# Editing a nanobody against a hemerythrin-like protein

The target is a hemerythrin-like domain-containing protein.

Target sequence: MTMTESMTQASNEELIEHILTRYHDTHREQLPELIQLSERVERVHGGHTDCPAGLSAHLTQMADELENHMAKEEKILFPMITRGMIAMAGGPVSVMRHEHDDHGAALEELERLTNGLTLPEGACGSWQRLYQGLSAFRDDLKAHIQTENELLFSRIDGRC

Starting nanobody, numbered sequentially along the chain: QVQLVESGGGLVQAGGSLRLSCAVSGRTSDIRAMGWFRQAPGKEREFVAGIGVYTGITYVADSAKGRFTISRDNAKNSVYLQMDSLKPEDTALYYCAASRKYRWYKPGSEKDVDYWGQGTQVTVSS

In silico complex, binder last:
């Protein structure tokens, strides 16, 4: 049984705990290092044709938007759910689902800037570490969105 | 900076109760979890109980489950540990702790703690 299959049967509190510890904490750890690595790669390799120009600015915007998004969930939506205020949660859930679409679009832009996270020939260790970390972040954010949309939010608004 | 100040420790007979308080001040906007650790003489510091600042979800270590209750008062910006049915084994220096991470309020690791109080002594006599 996978972790996602186990979470299908979890209580709302257990699922929220999982989201907070597995995804919200993790993204806050991932993004500062990725921004620093992207700044270094752009600075050192700015003359390279495959340089992911604009990546650090994009990651900075993603981090800011993701932080605002997570804060709304943590301070407003999740407390509503743990207090049993499910009937009032539909509007906030609708907003969070919309922001998830924006995060998906931001991940598409991240892949465009990095040519699908494809390392150029002779990429240095920092460049390799950056793209490995971006791949992990992308996969984590996709799983984060899926967990919220399909497991938590579906319990609130009835959407499949 | 965040400052944590504990109070409520003292000497109590086995079977008695104490309530520890932790006053929280400073820039608290990034604090996501709070709780209590303890350190008995000659032992490593161990997690006792934790609470999520916004959701109010709590976790209590197995050694204290059923006897200790963690709670938070948002209005007073304080965290409490109600300790009932105290045993001599509960004798320790009790530390208030705060973290910018959620994960430690499960059986928490002190490596995830960002701020520590000075500690308050609890002594349980037989």
């Amino acid at each position: 049984m996978t972790m996602t299959e186990s979470m299908t049967q979890a209580s709302n509190e257990e699922l929220i705990e999982h989201i907070l510890t597995r995804y919200h904490d993790t993204h806050r750890e991932q993004l500062p290092e990725l921004i620093q690595l992207s700044e270094r790669v752009e600075r050192v390799h700015g003359g390279h044709t495959d340089c992911p120009a604009g990546l650090s600015a994009h990651l900075t915007q993603m981090a800011d938007e993701l932080e605002n998004h997570m804060a709304k969930e943590e301070k407003i939506l999740f407390p509503m759910i743990t207090r049993g205020m499910i009937a009032m949660a539909g509007g906030p859930v609708s907003v969070m689902r919309h922001e998830h679409d924006d995060h998906g679009a931001a991940l598409e832009e991240l892949e465009r800037l990095t040519n699908g996270l494809t390392l150029p020939e002779g990429a240095c260790g920092s460049w390799q570490r950056l793209y490995q970390g971006l791949s992990a972040f992308r996969d984590d954010l996709k799983a984060h969105i899926q967990t919220e949309n399909e497991l938590l939010f579906s319990r609130i608004d009835g959407r499949c | 900076q965040v400052q944590l100040v504990e109070s409520g420790g003292g000497l109590v007979q086995a079977g008695g109760s104490l309530r520890l308080s932790c006053a929280v001040s400073g820039r608290t906007s990034d604090i996501r979890a709070m709780g209590w650790f303890r350190q008995a003489p000659g032992k490593e510091r161990e997690f006792v109980a934790g609470i999520g600042v916004y959701t109010g979800i709590t976790y209590v270590a197995d050694s204290a489950k059923g006897r200790f209750t963690i709670s938070r008062d948002n209005a007073k910006n304080s965290v409490y540990l109600q300790m009932d049915s105290l045993k001599p084994e509960d004798t320790a220096l009790y530390y208030c702790a705060a973290s910018r991470k959620y994960r430690w309020y499960k059986p928490g690791s002190e490596k995830d703690v960002d701020y520590w109080g000075q500690g308050t002594q609890v002594t349980v006599s037989s």

Every structure and binding outcome here comes from a computer prediction, and none has been measured.

## 1. R32Y/G52A/R100Q/R103K

Predicted affinity for R32Y/G52A/R100Q/R103K is severely compromised, and the starting design remains the parent. In that parent, R32 in CDR1 forms salt bridges with the target's E67 and E74, while R103 in CDR3 bridges to target E29 and hydrogen-bonds with T21 and D25. The candidate has no reliable pose. Since binder G52 and R100 made no lasting contact, the other two arginines are the likelier losses: tyrosine has no charge, and lysine offers fewer hydrogen bonds.

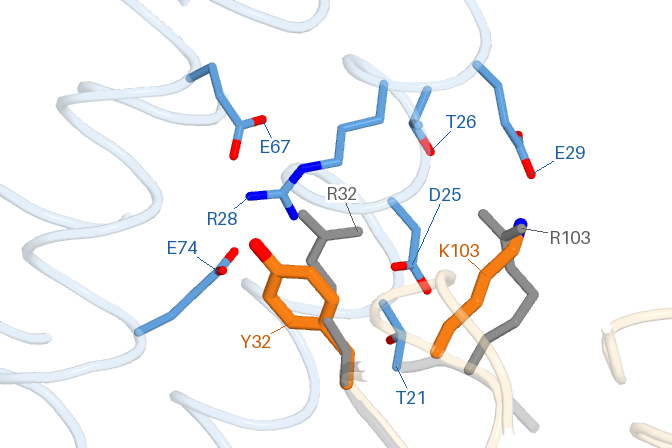
R103K and R32Y overlaid on the parent's pose, with old side chains in gray, new ones in orange, and target residues including D25, E29, E67 and E74 in blue. Only one of the repeated predictions is pictured each time, with dashes for its possible hydrogen bonds; only those that persist from model to model count as bonds in the text.

## 2. T55W/R103G

With T55W/R103G, the parent is predicted to be the better binder by far. T55 in CDR2 had a backbone hydrogen bond to target T82, and tryptophan may be too bulky there. Glycine at 103 removes the side chain that reached target E29. Either could explain the uncertain pose.

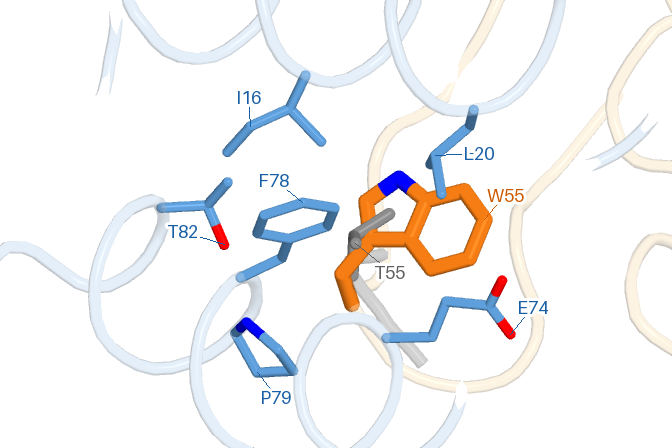
T55W near target F78, P79 and T82.

## 3. R100V/W104L/K106R/K111A

The forecast for R100V/W104L/K106R/K111A is an improvement, making it the new parent. In CDR3, K106 only grazed the target's E17 and T21, whereas R106 packs against E17 and forms a salt bridge with it. Arginine's broad, charged tip suits a glutamate, so this may be the useful edit, though it is not tested alone.

Binder V100 just brushes target D25, and positions 104 and 111 still make no lasting contact. Binder T55 also gains packing against target F78.

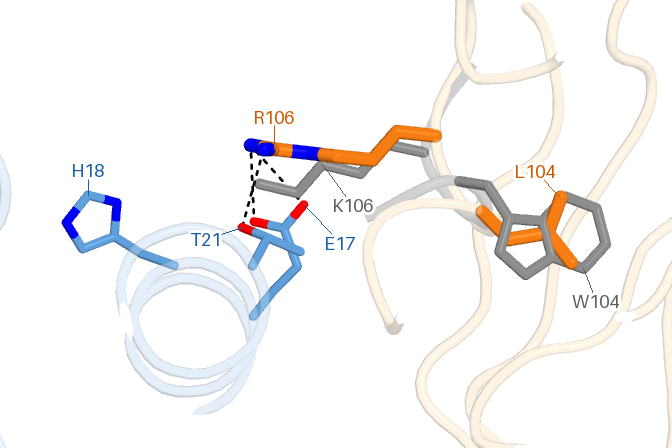
K106R and W104L, with target E17, H18 and T21.

## 4. K101Y/Y102N

For K101Y/Y102N, the predicted verdict is a heavy loss. In the parent's CDR3, K101 forms a salt bridge with target E29, and Y102 lies against target L20, D25 and E74, hydrogen-bonding to the last two. Neither replacement holds a contact, probably because one lacks the charge and the other the ring and reach. The pose shifts, and binder T55, I57 and R103 lose contacts too.

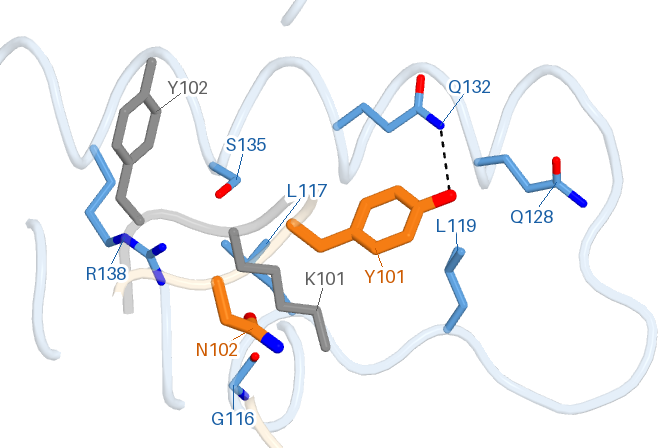
Y102N and K101Y, with the parent overlaid on the new pose near target L117, Q128, Q132 and R138.

## 5. R32S/Y54F

R32S/Y54F is expected to weaken binding sharply, and no dependable pose emerges. Serine cannot replace R32's salt bridges to target E67 and E74. Phenylalanine keeps the ring that Y54 in CDR2 rested against target E74 and K75, so it looks like the milder edit, although the hydroxyl could matter.

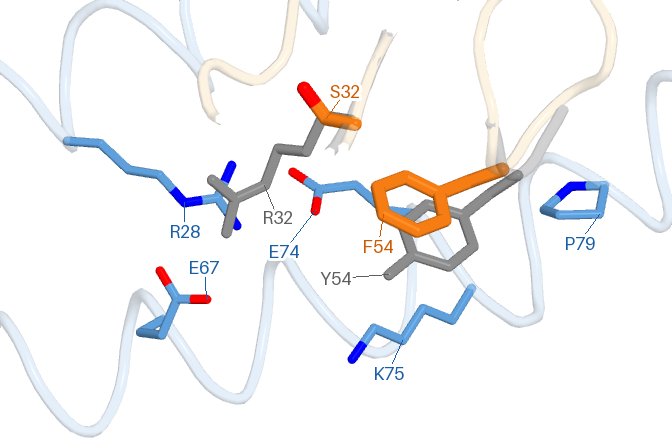
Y54F and R32S on the parent's pose, with target R28, E67, E74 and K75.

## 6. Y54G/Y105D

Modelled affinity drops steeply with Y54G/Y105D, and the pose is unresolved. Glycine removes the ring that lay on target E74 and K75. In CDR3, Y105 packed against target E17, where an aspartate would probably be repelled.

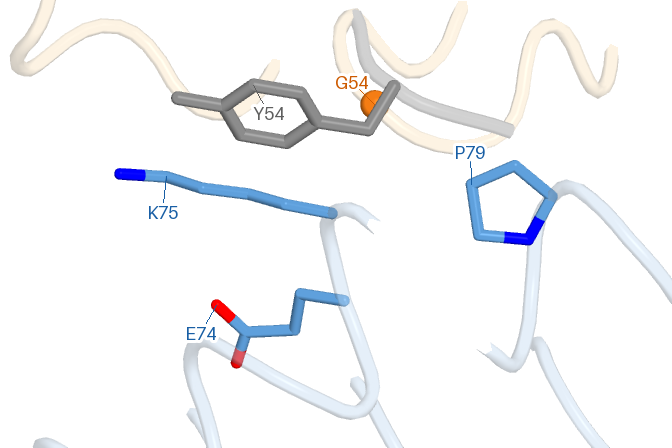
Y54G on the parent's pose, beside target E74, K75 and P79.

## 7. Y54S/T55V/R103K/Y105R

The parent is predicted to bind far better than Y54S/T55V/R103K/Y105R, which finds no convincing pose. The rings that packed on target E74, K75 and E17 are gone, and valine removes T55's hydroxyl near target F78 and T82. Lysine keeps the charge at 103 but may not reproduce arginine's hydrogen bonds around target T21 and T26.

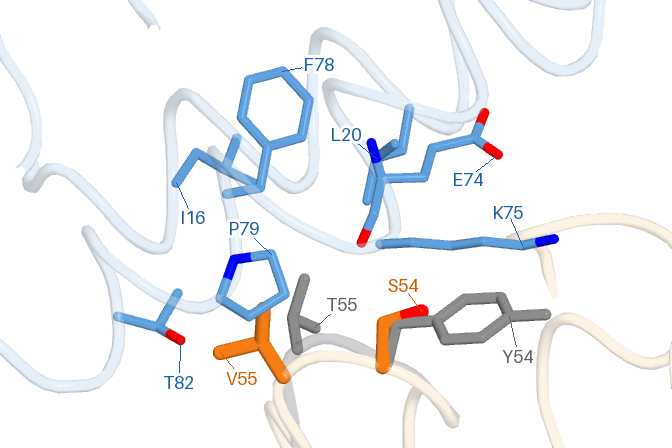
T55V and Y54S on the parent's pose, with target E74, K75, F78 and T82.

## 8. R32F/Y102K

R32F/Y102K comes out as a major predicted setback, with no trustworthy pose. Phenylalanine cannot form R32's salt bridges. Lysine at 102 might seem a match for the target's D25 and E74, but it gives up the ring that also packed against hydrophobic L20.

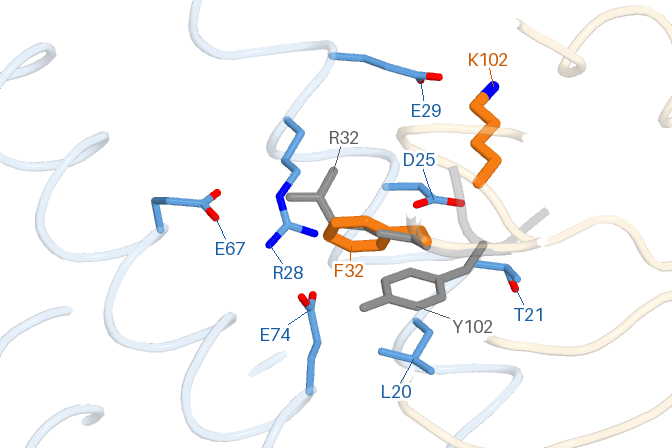
Y102K and R32F on the parent's pose, with target L20, D25, E67 and E74.

## 9. T55W/I57K/Y102R/R103N

The computed verdict on T55W/I57K/Y102R/R103N is a large loss. I57 in CDR2 packed against target E13, I16 and T82, a partly hydrophobic spot that may not welcome lysine. The other edits add bulk beside target F78, remove the ring on L20 and drop a salt bridge to E29. Without a credible pose, their effects cannot be separated.

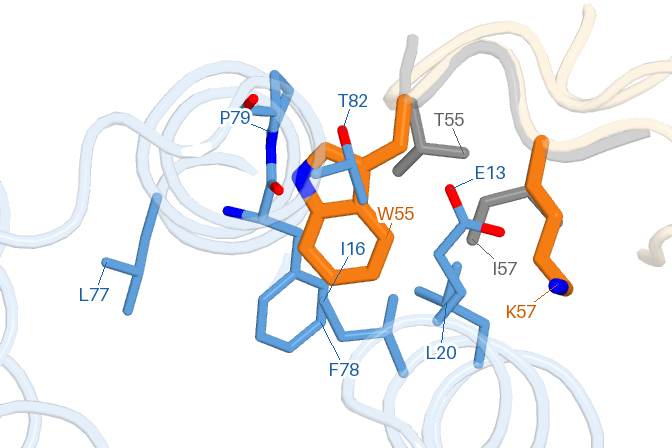
T55W and I57K on the parent's pose, with target E13, I16, F78 and T82.

## 10. T55S/R103Q

T55S/R103Q should, by prediction, bind much more weakly, and its placement is uncertain. Serine lacks threonine's methyl group, which may help it pack against target F78. Glutamine can still hydrogen-bond, but cannot form R103's salt bridge with target E29.

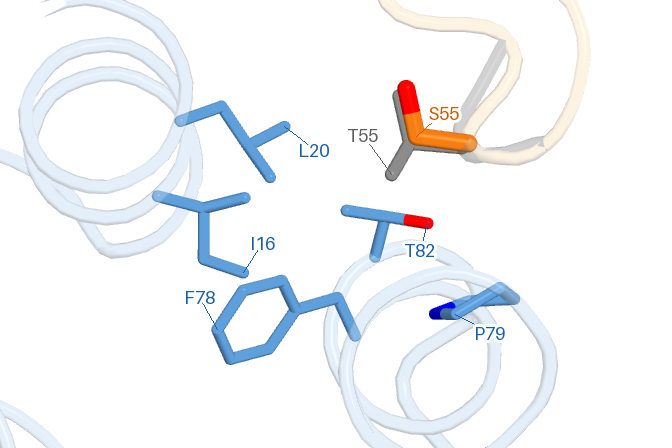
T55S on the parent's pose, near target F78, P79 and T82.

## 11. M34V/P107Y

Predicted affinity improves with M34V/P107Y, and this candidate becomes the parent. Position 34 in CDR1 makes no lasting contact before or after. In CDR3, Y107 lightly touches target E17 and T21, where proline had no stable contact.

Binder Y59 now packs on target E17, and R106 on T21. Binder T55 trades its hydrogen bond to target T82 for packing, and I57 loses target I16. Replacing the rigid proline may let the loop settle differently, but these mixed changes do not clearly explain the gain.

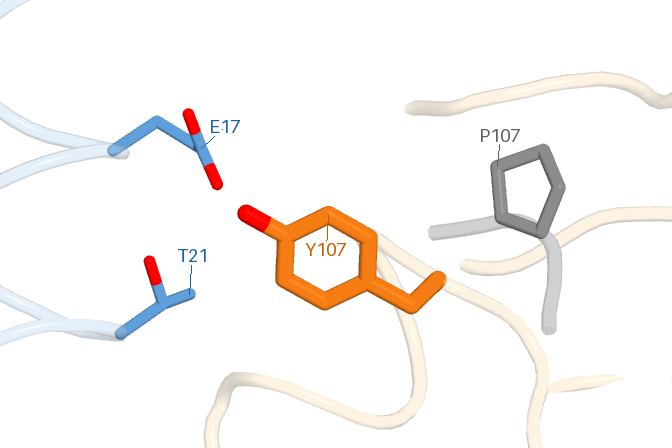
P107Y beside target E17 and T21.

## 12. R32Y/R106H

Against R32Y/R106H, the parent is expected to be much the stronger binder. Both edits remove salt bridges: R32's with target E67 and E74, and R106's with target E17. Tyrosine and a mostly neutral histidine are poor partners for these acids, which may explain why no firm pose appears.

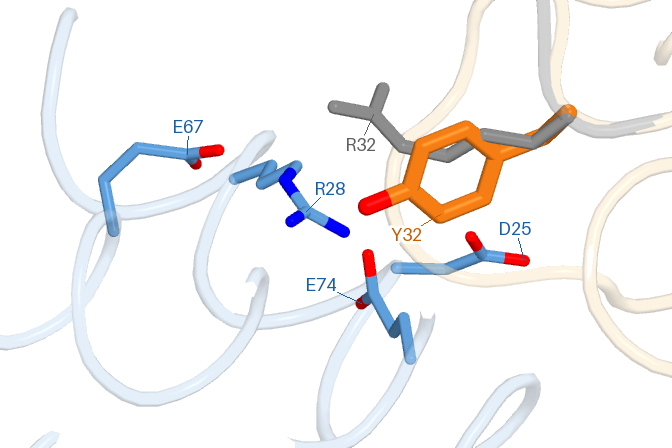
R32Y on the parent's pose, with target R28, E67 and E74.

## 13. T55R/Y59L/Y105L/Y107P

The outlook for T55R/Y59L/Y105L/Y107P is a severe predicted setback, without a reliable pose. T55 sat against target F78, P79 and T82, a largely nonpolar patch that seems ill suited to a long, charged arginine. The other edits strip away the rings around target E17, including the newly added Y107.

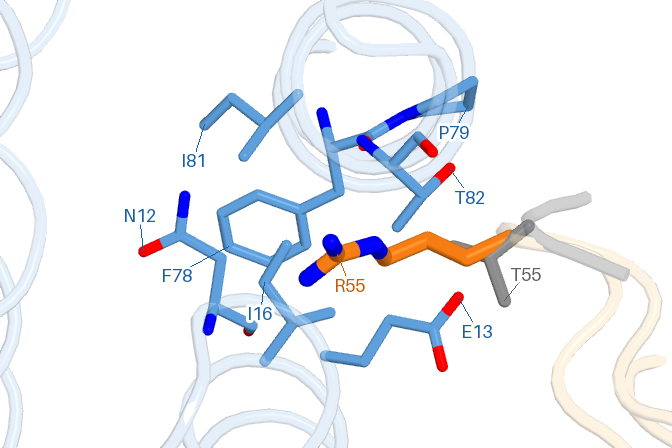
T55R on the parent's pose, with target I16, F78, P79 and T82.

## 14. Y54R/R103Q

The predicted result for Y54R/R103Q is a steep loss, and the pose is undetermined. Arginine at 54 could pair with target E74, but would also face positively charged K75. Glutamine at 103 again forfeits the salt bridge to target E29.

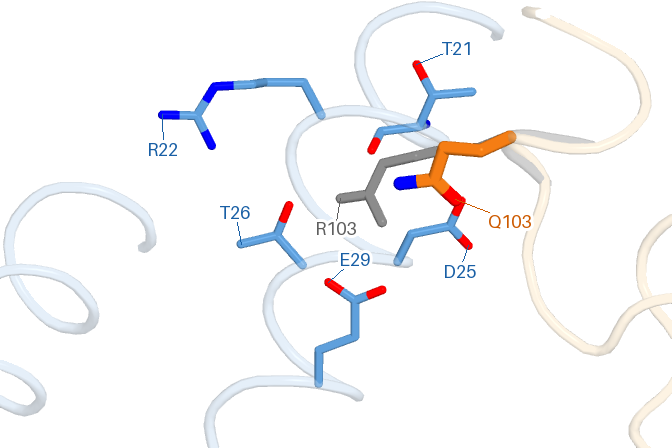
R103Q on the parent's pose, with target T21, D25, T26 and E29.

## 15. G52A/Y105F

G52A/Y105F is expected to improve binding and is carried forward. F105 packs against target E17 as tyrosine did, suggesting that the hydroxyl is dispensable. A52 makes no lasting contact, though it might stiffen CDR2.

Binder I57 regains target I16, and Y107 now packs on T21. Meanwhile T55, Y59 and R106 lose their packing on target T82, E17 and T21, respectively. These exchanges leave the source of the gain unclear.

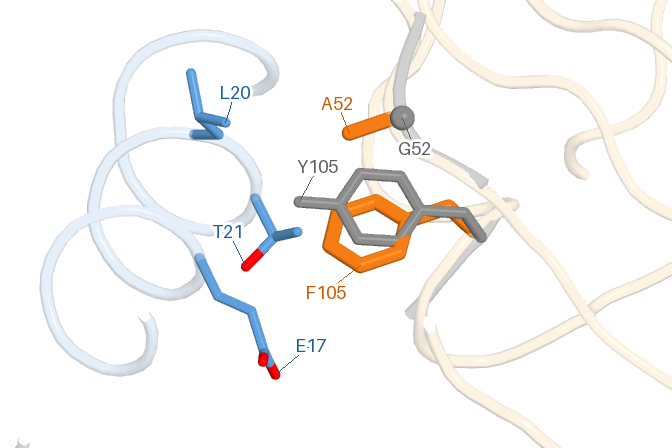
Y105F and G52A, with target E17, L20 and T21.

## 16. R32Y/I57H/K101I/R103H

Modelled affinity is badly compromised by R32Y/I57H/K101I/R103H, and no convincing pose remains. The edits remove the charges that paired with target E29, E67 and E74, probably the main cost. Histidine at 57 also puts a polar ring where isoleucine met target I16.

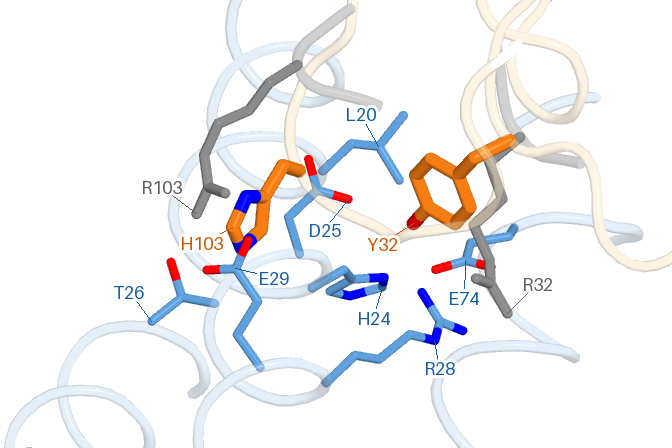
R32Y and R103H on the parent's pose, with target D25, R28, E29 and E74.

## What this target wants

The best design is candidate 15, carrying M34V/G52A/R100V/W104L/Y105F/K106R/P107Y/K111A. It has a confidently modelled interface and is predicted to bind far better than the start.

Final sequence: QVQLVESGGGLVQAGGSLRLSCAVSGRTSDIRAVGWFRQAPGKEREFVAGIAVYTGITYVADSAKGRFTISRDNAKNSVYLQMDSLKPEDTALYYCAASVKYRLFRYGSEADVDYWGQGTQVTVSS

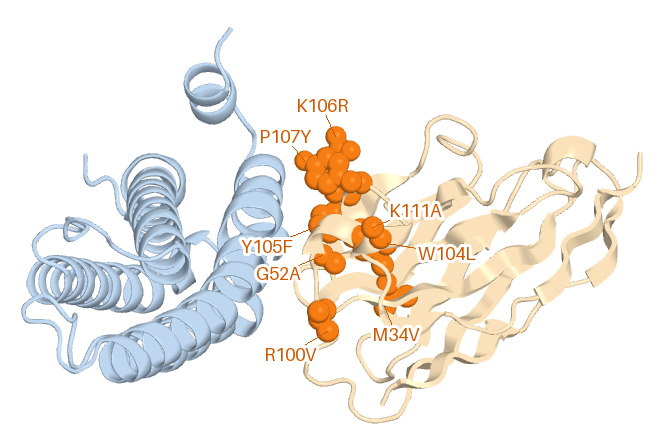
The final complex, with the target in pale blue, the binder in pale orange and the changed side chains as orange spheres.

The predictions favor positive side chains aimed at the acids on the target's helices: binder R32 at E67 and E74, K101 and R103 at E29, and R106 at E17. They favor aromatic rings alongside, with binder Y102 on L20, D25 and E74, Y54 on E74 and K75, F105 on E17, and Y107 on T21. The target's more hydrophobic patch around I16, F78 and P79 appears to suit the binder's compact T55 and nonpolar I57.

Edits always came in groups, so these preferences are inferences. Still, every candidate that changed binder R32, Y54, T55, Y102 or R103 fared far worse, even those that added a positive charge in their place. The predictions favor leaving that core intact, avoiding an acid next to target E17, and refining the edges of the interface, especially binder positions 105 to 107.